The target is a bacterial enolase C-terminal domain-like protein, possibly one domain of a larger chain. Its site spans several strands and neighbouring loops, with hydrophobic side chains alongside acidic ones.

Target: HADTPDAMREYVAKHRELGYLGHSVKIGAVDSEGGPVLDAERIKASLADQKPGEFFIVDANGGLTPEMALRIFRLLPKGLDFVLEAPCKTWRETKSLRQRCDVPFSLDEL

Starting nanobody: QVQLVESGGGVVQAGGSLRLSCAASGSDFRLYYMAWYRQAPGNVRRLVAAINLISKRINYEDSVRGRFTISRDNAENTVSLQMNSLKPEDTAIYYCNVFVRPRSSGSFYESWGQGTQVTVSS

Computed backbone of the complex, before any changes:
Amino acid sequence: HADTPDAMREYVAKHRELGYLGHSVKIGAVDSEGGPVLDAERIKASLADQKPGEFFIVDANGGLTPEMALRIFRLLPKGLDFVLEAPCKTWRETKSLRQRCDVPFSLDEL
Amino acid sequence: QVQLVESGGGVVQAGGSLRLSCAASGSDFRLYYMAWYRQAPGNVRRLVAAINLISKRINYEDSVRGRFTISRDNAENTVSLQMNSLKPEDTAIYYCNVFVRPRSSGSFYESWGQGTQVTVSS
């Protein structure tokens, strides 16, 4: 279950205050309202105050189709620094998506 | 879980060089991110250099750009910081920071080393 964009920004800020530099945030929840548009807002909010040296993982937990992911990417500003984890449920979908974007993926290829 | 060992610190004259290493050991794991931070007496811990091992992106603090190089060694569980043209202002405790995941299925987590002293004399 993914939080609202504002709640996610607040969570990251608190985590940063505690001294953490690596952040993992969730998208791809099937709470249905907003879908890819809301997930794009979640990512933008989470990374809004990103500092040099911070490492962000955006974890979709297999909750996206390639088309949903591509819609998210088109809504994002260029140059955001994050790694996308587990975008799609299947390896086939994930491979298809990887061929159609340059977003770095954290994949279980082993 | 992961154990970090910094090495390579010491005393050197201004203009000299040192190479810091951060070796990660433990159960099978994958390194995703490595950074070096430093803390001078009375100051906060500050970023020196970072490498994202997934995206291959490297970031340097402006004051070290061109003098320091962060790299991953052939061992793949070791990341190094080559420090050239050292200045007295570089004197600090240098800390290794990593973001990792155990291969056997574990959560991402962040870990810090104990630090290694670098002292640059005039």

All structures here are computer models, and effects on binding are predicted from them rather than measured. Numbering is sequential along each chain, and residues belong to the binder unless marked as the target's.

Problem: Y32 in CDR1 rests on target F55, and F108 in CDR3 on target I57. Can you tell whether Y32L with F108Y damages the interface?

Solution: No, predicted binding holds, and the starting design stays. Y108 gains hydrogen bonds to the backbone of target G22 and H23, while E110 loses its own to target L21 and G22, perhaps an even trade.

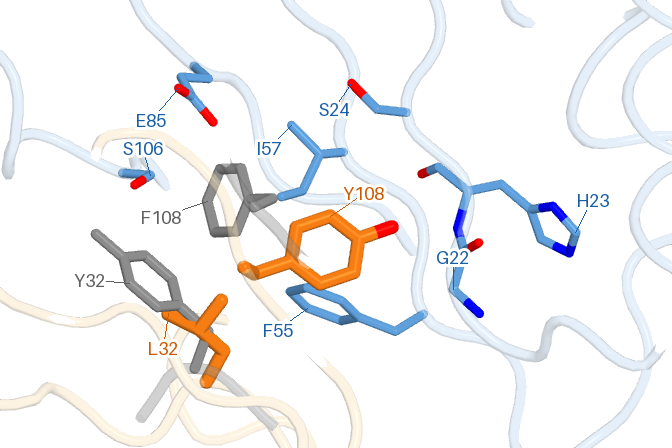
Y32L and F108Y (old side chains gray, new orange) with target G22, H23, F55 and I57 (blue). Throughout, dashed lines are the polar contacts of just the one model drawn; the text counts only contacts that most of the models share.

Problem: Y33 in CDR1 touches target G53 and F55, hydrogen-bonding to the glycine's backbone. Would you expect Y33N to loosen the binder's hold?

Solution: No, the modelled hold tightens, and Y33N is kept. N33 retains only the contact with target F55, so the contacts leave the gain unexplained.

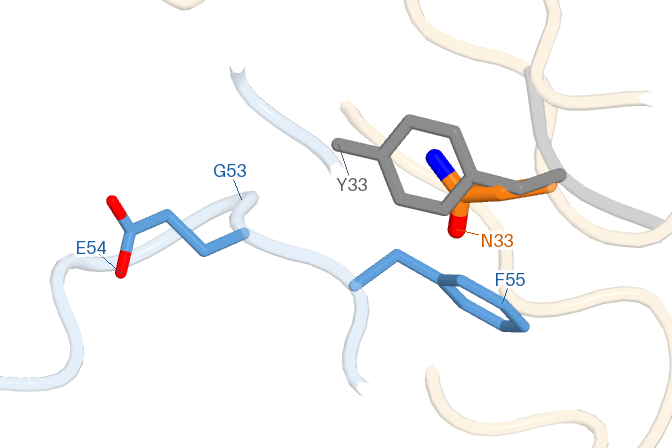
Y33N with target G53, E54 and F55.

Problem: In CDR2, N52 meets target F55 and S55 meets target P104. Does N52R with S55L undermine the best design so far?

Solution: Yes, predicted binding falls sharply. The binder finds no reliable placement, possibly because the larger side chains crowd the interface.

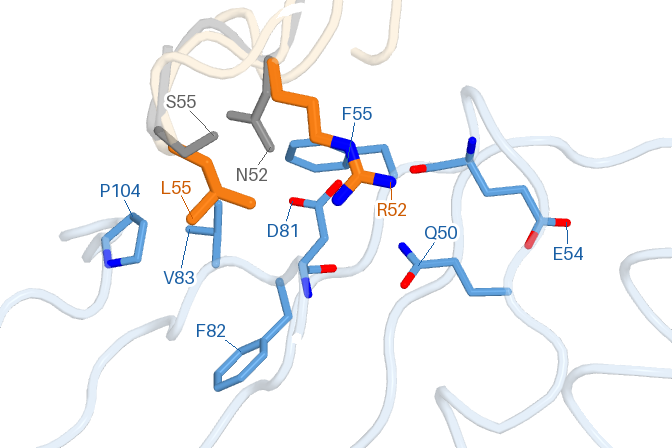
N52R and S55L, laid onto the earlier pose, with target F55 and P104.

Problem: Starting from those same contacts, characterise the effect of N52Y with S55L.

Solution: Strongly unfavourable: computed binding suffers, and the pose is again uncertain. Both candidates share S55L, so neither position can be blamed alone.

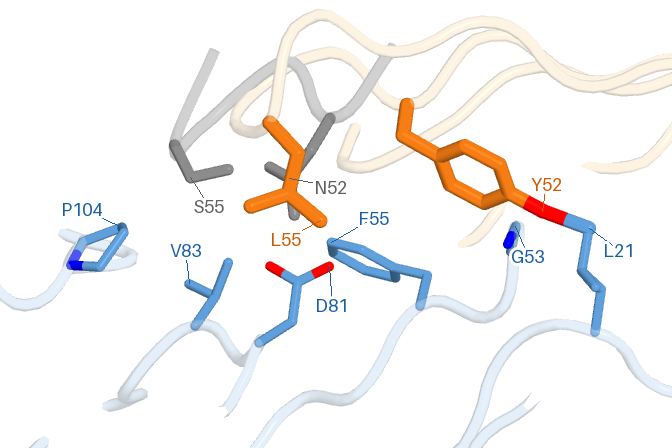
N52Y and S55L with target F55 and P104.

Problem: F99 in CDR3 lies against target G22 and F55. Can you tell whether F99T damages the interface?

Solution: Yes, predicted binding suffers greatly. Threonine only grazes target F55, suggesting that this patch needs a large hydrophobic partner.

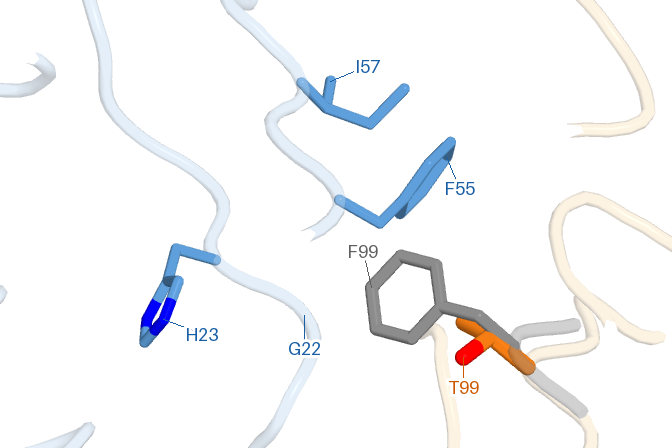
F99T with target G22 and F55.

Problem: I54 in CDR2 contacts target V83. Would you expect I54V to loosen the hold?

Solution: Yes, the modelled hold loosens considerably. Valine still reaches target V83, while E110 loses a hydrogen bond to target G22. Neither clearly explains so large a drop.

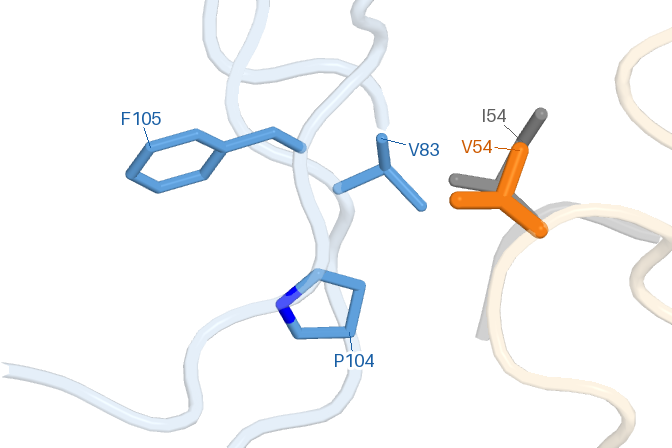
I54V with target V83 and P104.

Problem: R101 in CDR3 forms a salt bridge with target E85. Does R101N undermine the best design so far?

Solution: Yes, severely, by prediction. N101 makes no lasting contact, probably because it lacks arginine's reach and positive charge.

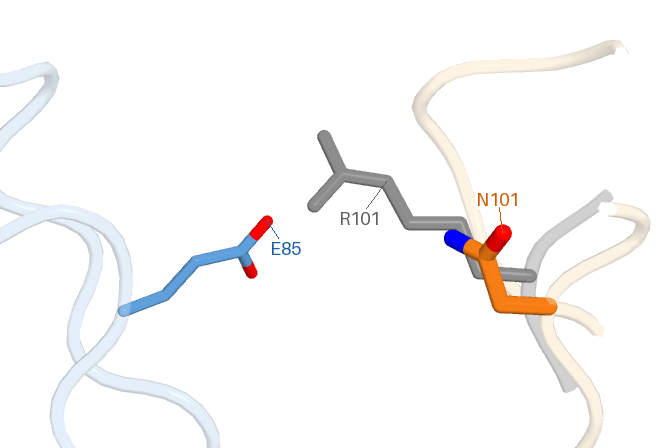
R101N with target E85.

Problem: I54 touches target V83, and F108 touches target I57. Characterise the effect of I54V with F108N.

Solution: Unfavourable: computed binding suffers. V54 adds contact with target P104, but N108 only brushes target S24, I57 and E85. Losing the ring may matter, although this pair does less harm than I54V alone.

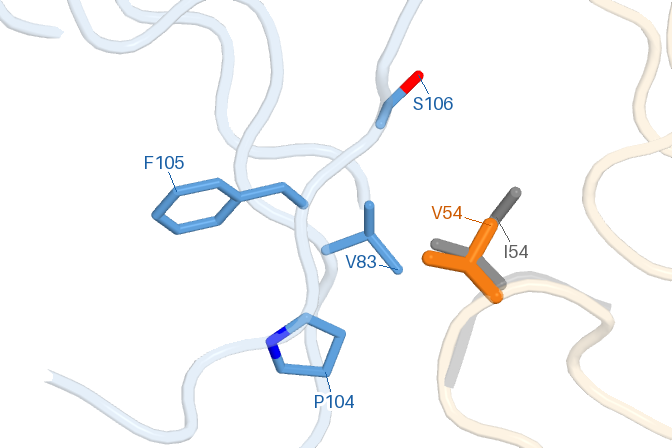
I54V with target V83, P104 and F105.

Problem: In CDR3, R103 skims target L110, while E110 contacts target Y20 and L21 and hydrogen-bonds to the backbone of target L21 and G22. Can you tell whether R103K with E110F damages the interface?

Solution: Yes, binding is expected to suffer. K103 stays marginal, and F110 lies against target L21 and G22. Its ring cannot replace the carboxylate's hydrogen bonds, a plausible cause.

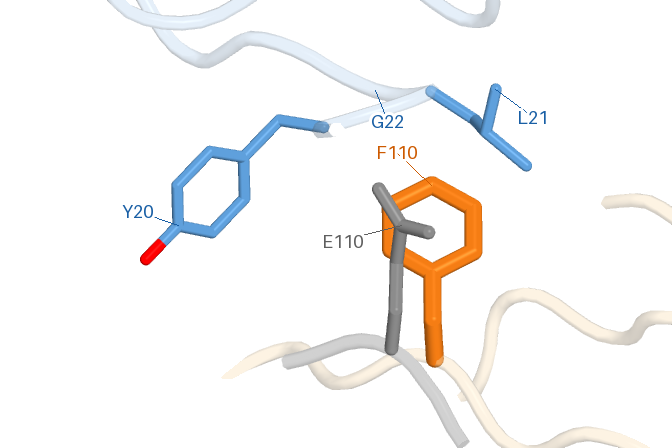
E110F with target Y20, L21 and G22.

Problem: Y32 now touches target F55 and I57 and hydrogen-bonds to target S106; N33 touches target F55. Would you expect Y32T with N33Y to loosen the hold?

Solution: Yes, the predicted hold is far looser, with no dependable pose. Reversing the helpful Y33N probably contributes, but the share of Y32T is unknown.

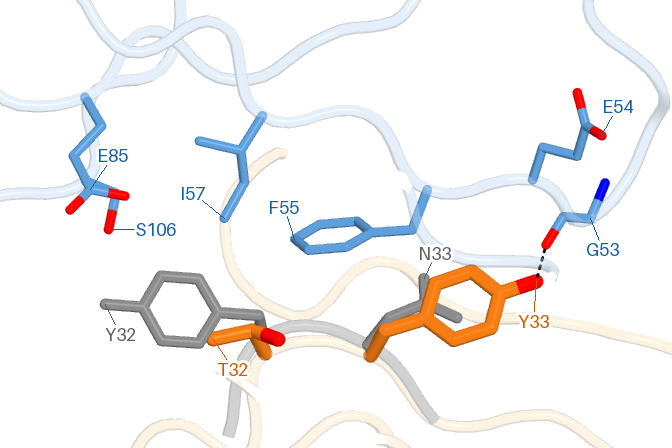
Y32T and N33Y with target F55, I57 and S106.

Problem: R103 grazes target L110, and F108 rests on target I57. Does R103L with F108Y undermine the best design so far?

Solution: No, it is predicted to build on it, and both mutations are kept. L103 has no stable contact, while Y108 retains target I57 and hydrogen-bonds to target E85. The added hydroxyl may explain the gain, though neither mutation is tested alone.

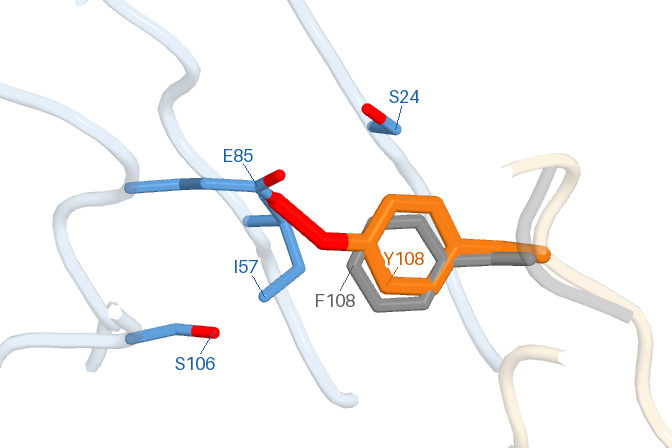
F108Y with target I57 and E85.

Problem: R101 now forms salt bridges with target E85 and D108. Characterise the effect of R101I.

Solution: Strongly unfavourable: computed binding suffers, and no trustworthy pose emerges. A hydrocarbon side chain presumably leaves these acids without their charged partner.

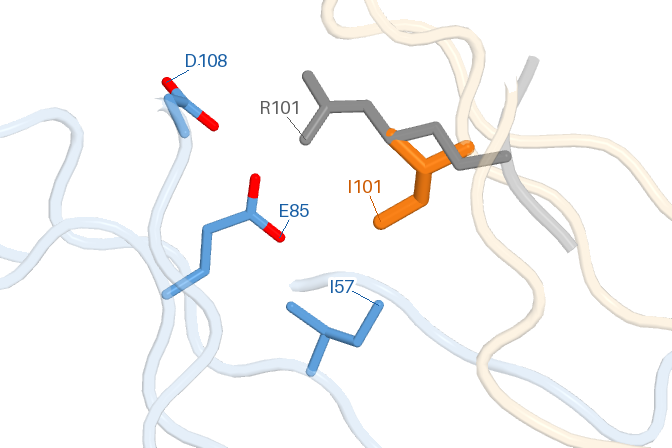
R101I with target E85 and D108.

Problem: Y32 contacts target F55 and hydrogen-bonds to target S106; I54 contacts target V83. Can you tell whether Y32L with I54V damages the interface?

Solution: No, predicted binding benefits, and both carry forward. L32 keeps target F55, V54 adds target P104, and F99 gains target I57, although R101 loses its bridge to target D108. Since I54V alone hurt earlier, its effect seems to depend on the surrounding residues.

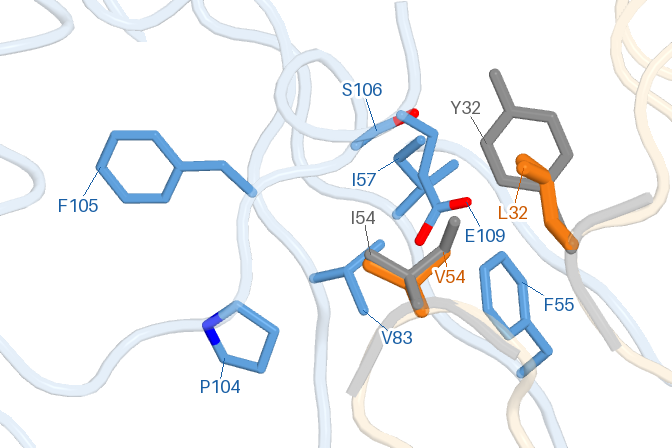
Y32L and I54V with target F55, V83 and P104.

Problem: N52 sits against target F55. Would you expect N52I to loosen the hold?

Solution: Yes, the modelled hold loosens greatly, leaving the pose unresolved. Despite its aromatic neighbour, this position may need asparagine's compact, polar shape.

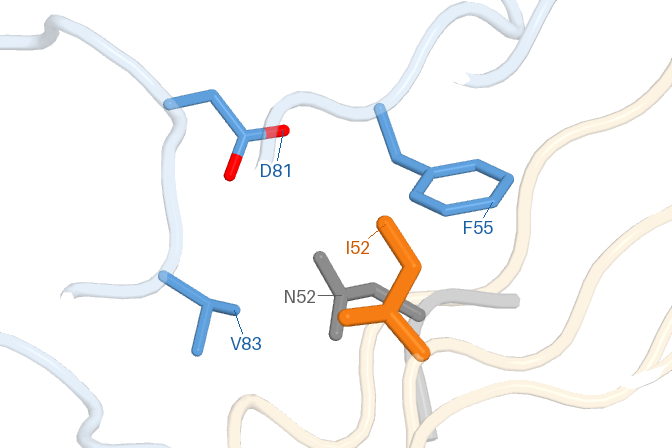
N52I with target F55, D81 and V83.

Problem: R30 in CDR1 touches target L110, and R101 pairs with target E85. Does R30Q with R101P undermine the best design so far?

Solution: Yes, predicted binding drops steeply. Q30 shifts to target D108, P101 has no steady partner, and N97 loses target L21. The missing salt bridge is a likely cause, consistent with the other R101 replacements.

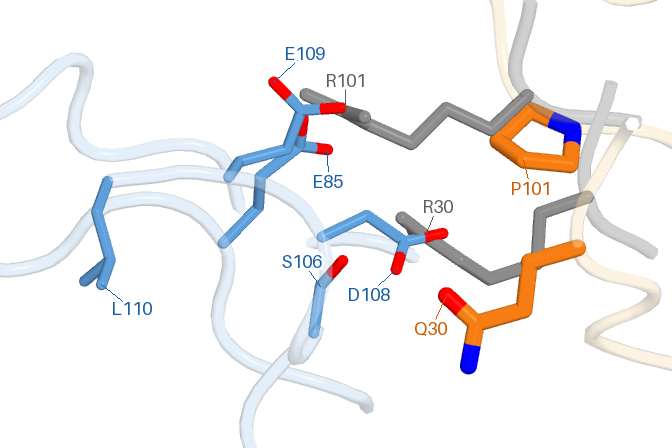
R30Q and R101P with target E85, D108 and L110.

Problem: R57 in CDR2 leans on target D81 and forms a salt bridge with it. Characterise the effect of R57N.

Solution: Unfavourable: computed binding suffers. N57 hydrogen-bonds to target D81, but a neutral amide apparently cannot match the charge pair.

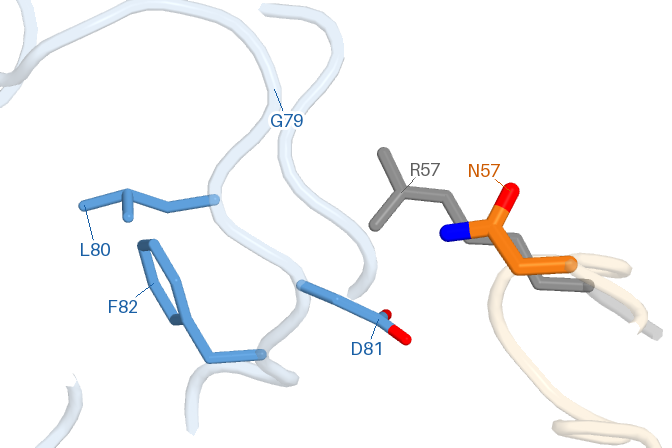
R57N with target L80 and D81.

Problem: L53 in CDR2 has no regular target contact, and N97 in CDR3 touches target L21. Can you tell whether L53K with N97W damages the interface?

Solution: Yes, predicted binding suffers badly. K53 stays unengaged and W97 still meets target L21, but R57 and F99 lose packing against target D81 and I57, respectively. Tryptophan's bulk may shift the binder, though the lysine could also contribute.

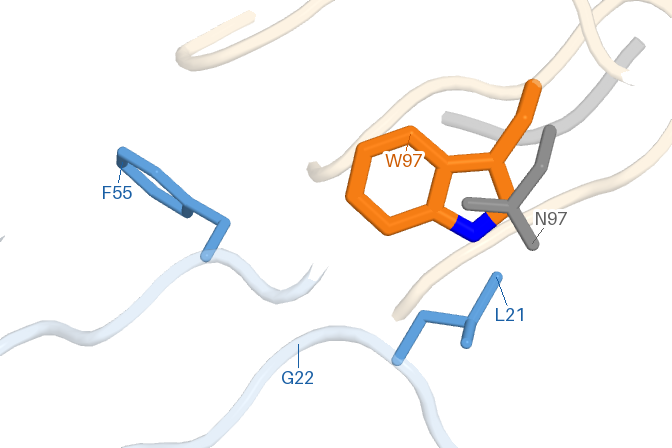
N97W with target L21, G22 and F55.

Problem: V54 nestles against target V83 and P104. Would you expect V54F to loosen the hold?

Solution: Yes, the modelled hold is much weaker. No convincing pose appears, perhaps because the ring is too large for this spot.

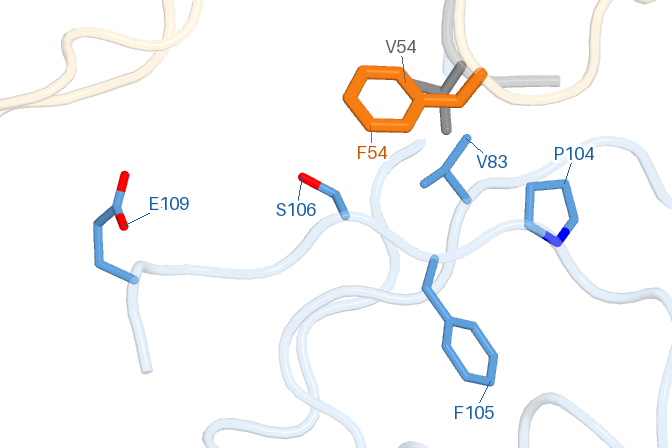
V54F with target V83 and P104.

The best design overall carries Y32L, Y33N, I54V, R103L and F108Y. It has a confidently modelled interface and is predicted to bind far better than the start.

Final design: QVQLVESGGGVVQAGGSLRLSCAASGSDFRLLNMAWYRQAPGNVRRLVAAINLVSKRINYEDSVRGRFTISRDNAENTVSLQMNSLKPEDTAIYYCNVFVRPLSSGSYYESWGQGTQVTVSS

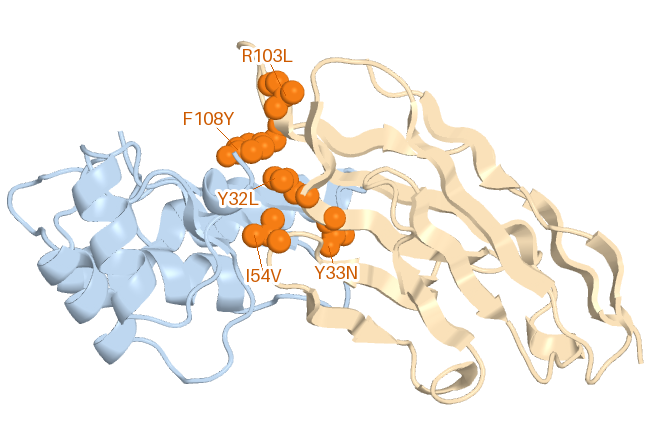
The final complex, with the target pale blue, the binder pale orange and the changed side chains as orange spheres.

The predictions favour a hydrophobic centre, with F99 covering target G22, F55 and I57, while L32 and the compact amides N33 and N52 also meet target F55. Nearby, they favour an aliphatic residue at 54 against target V83, with valine part of a gain only alongside L32.

Around this centre, they favour arginines at 57 and 101 for target D81 and E85, a tyrosine at 108 that reaches both target I57 and E85, and E110 for the backbone of target L21 and G22. Framework Y37, L47 and W112 also contact the target but are untested. The changes to avoid are removing those charges, shrinking F99, replacing N52, and adding bulk at 54 or, less certainly, at 55 and 97.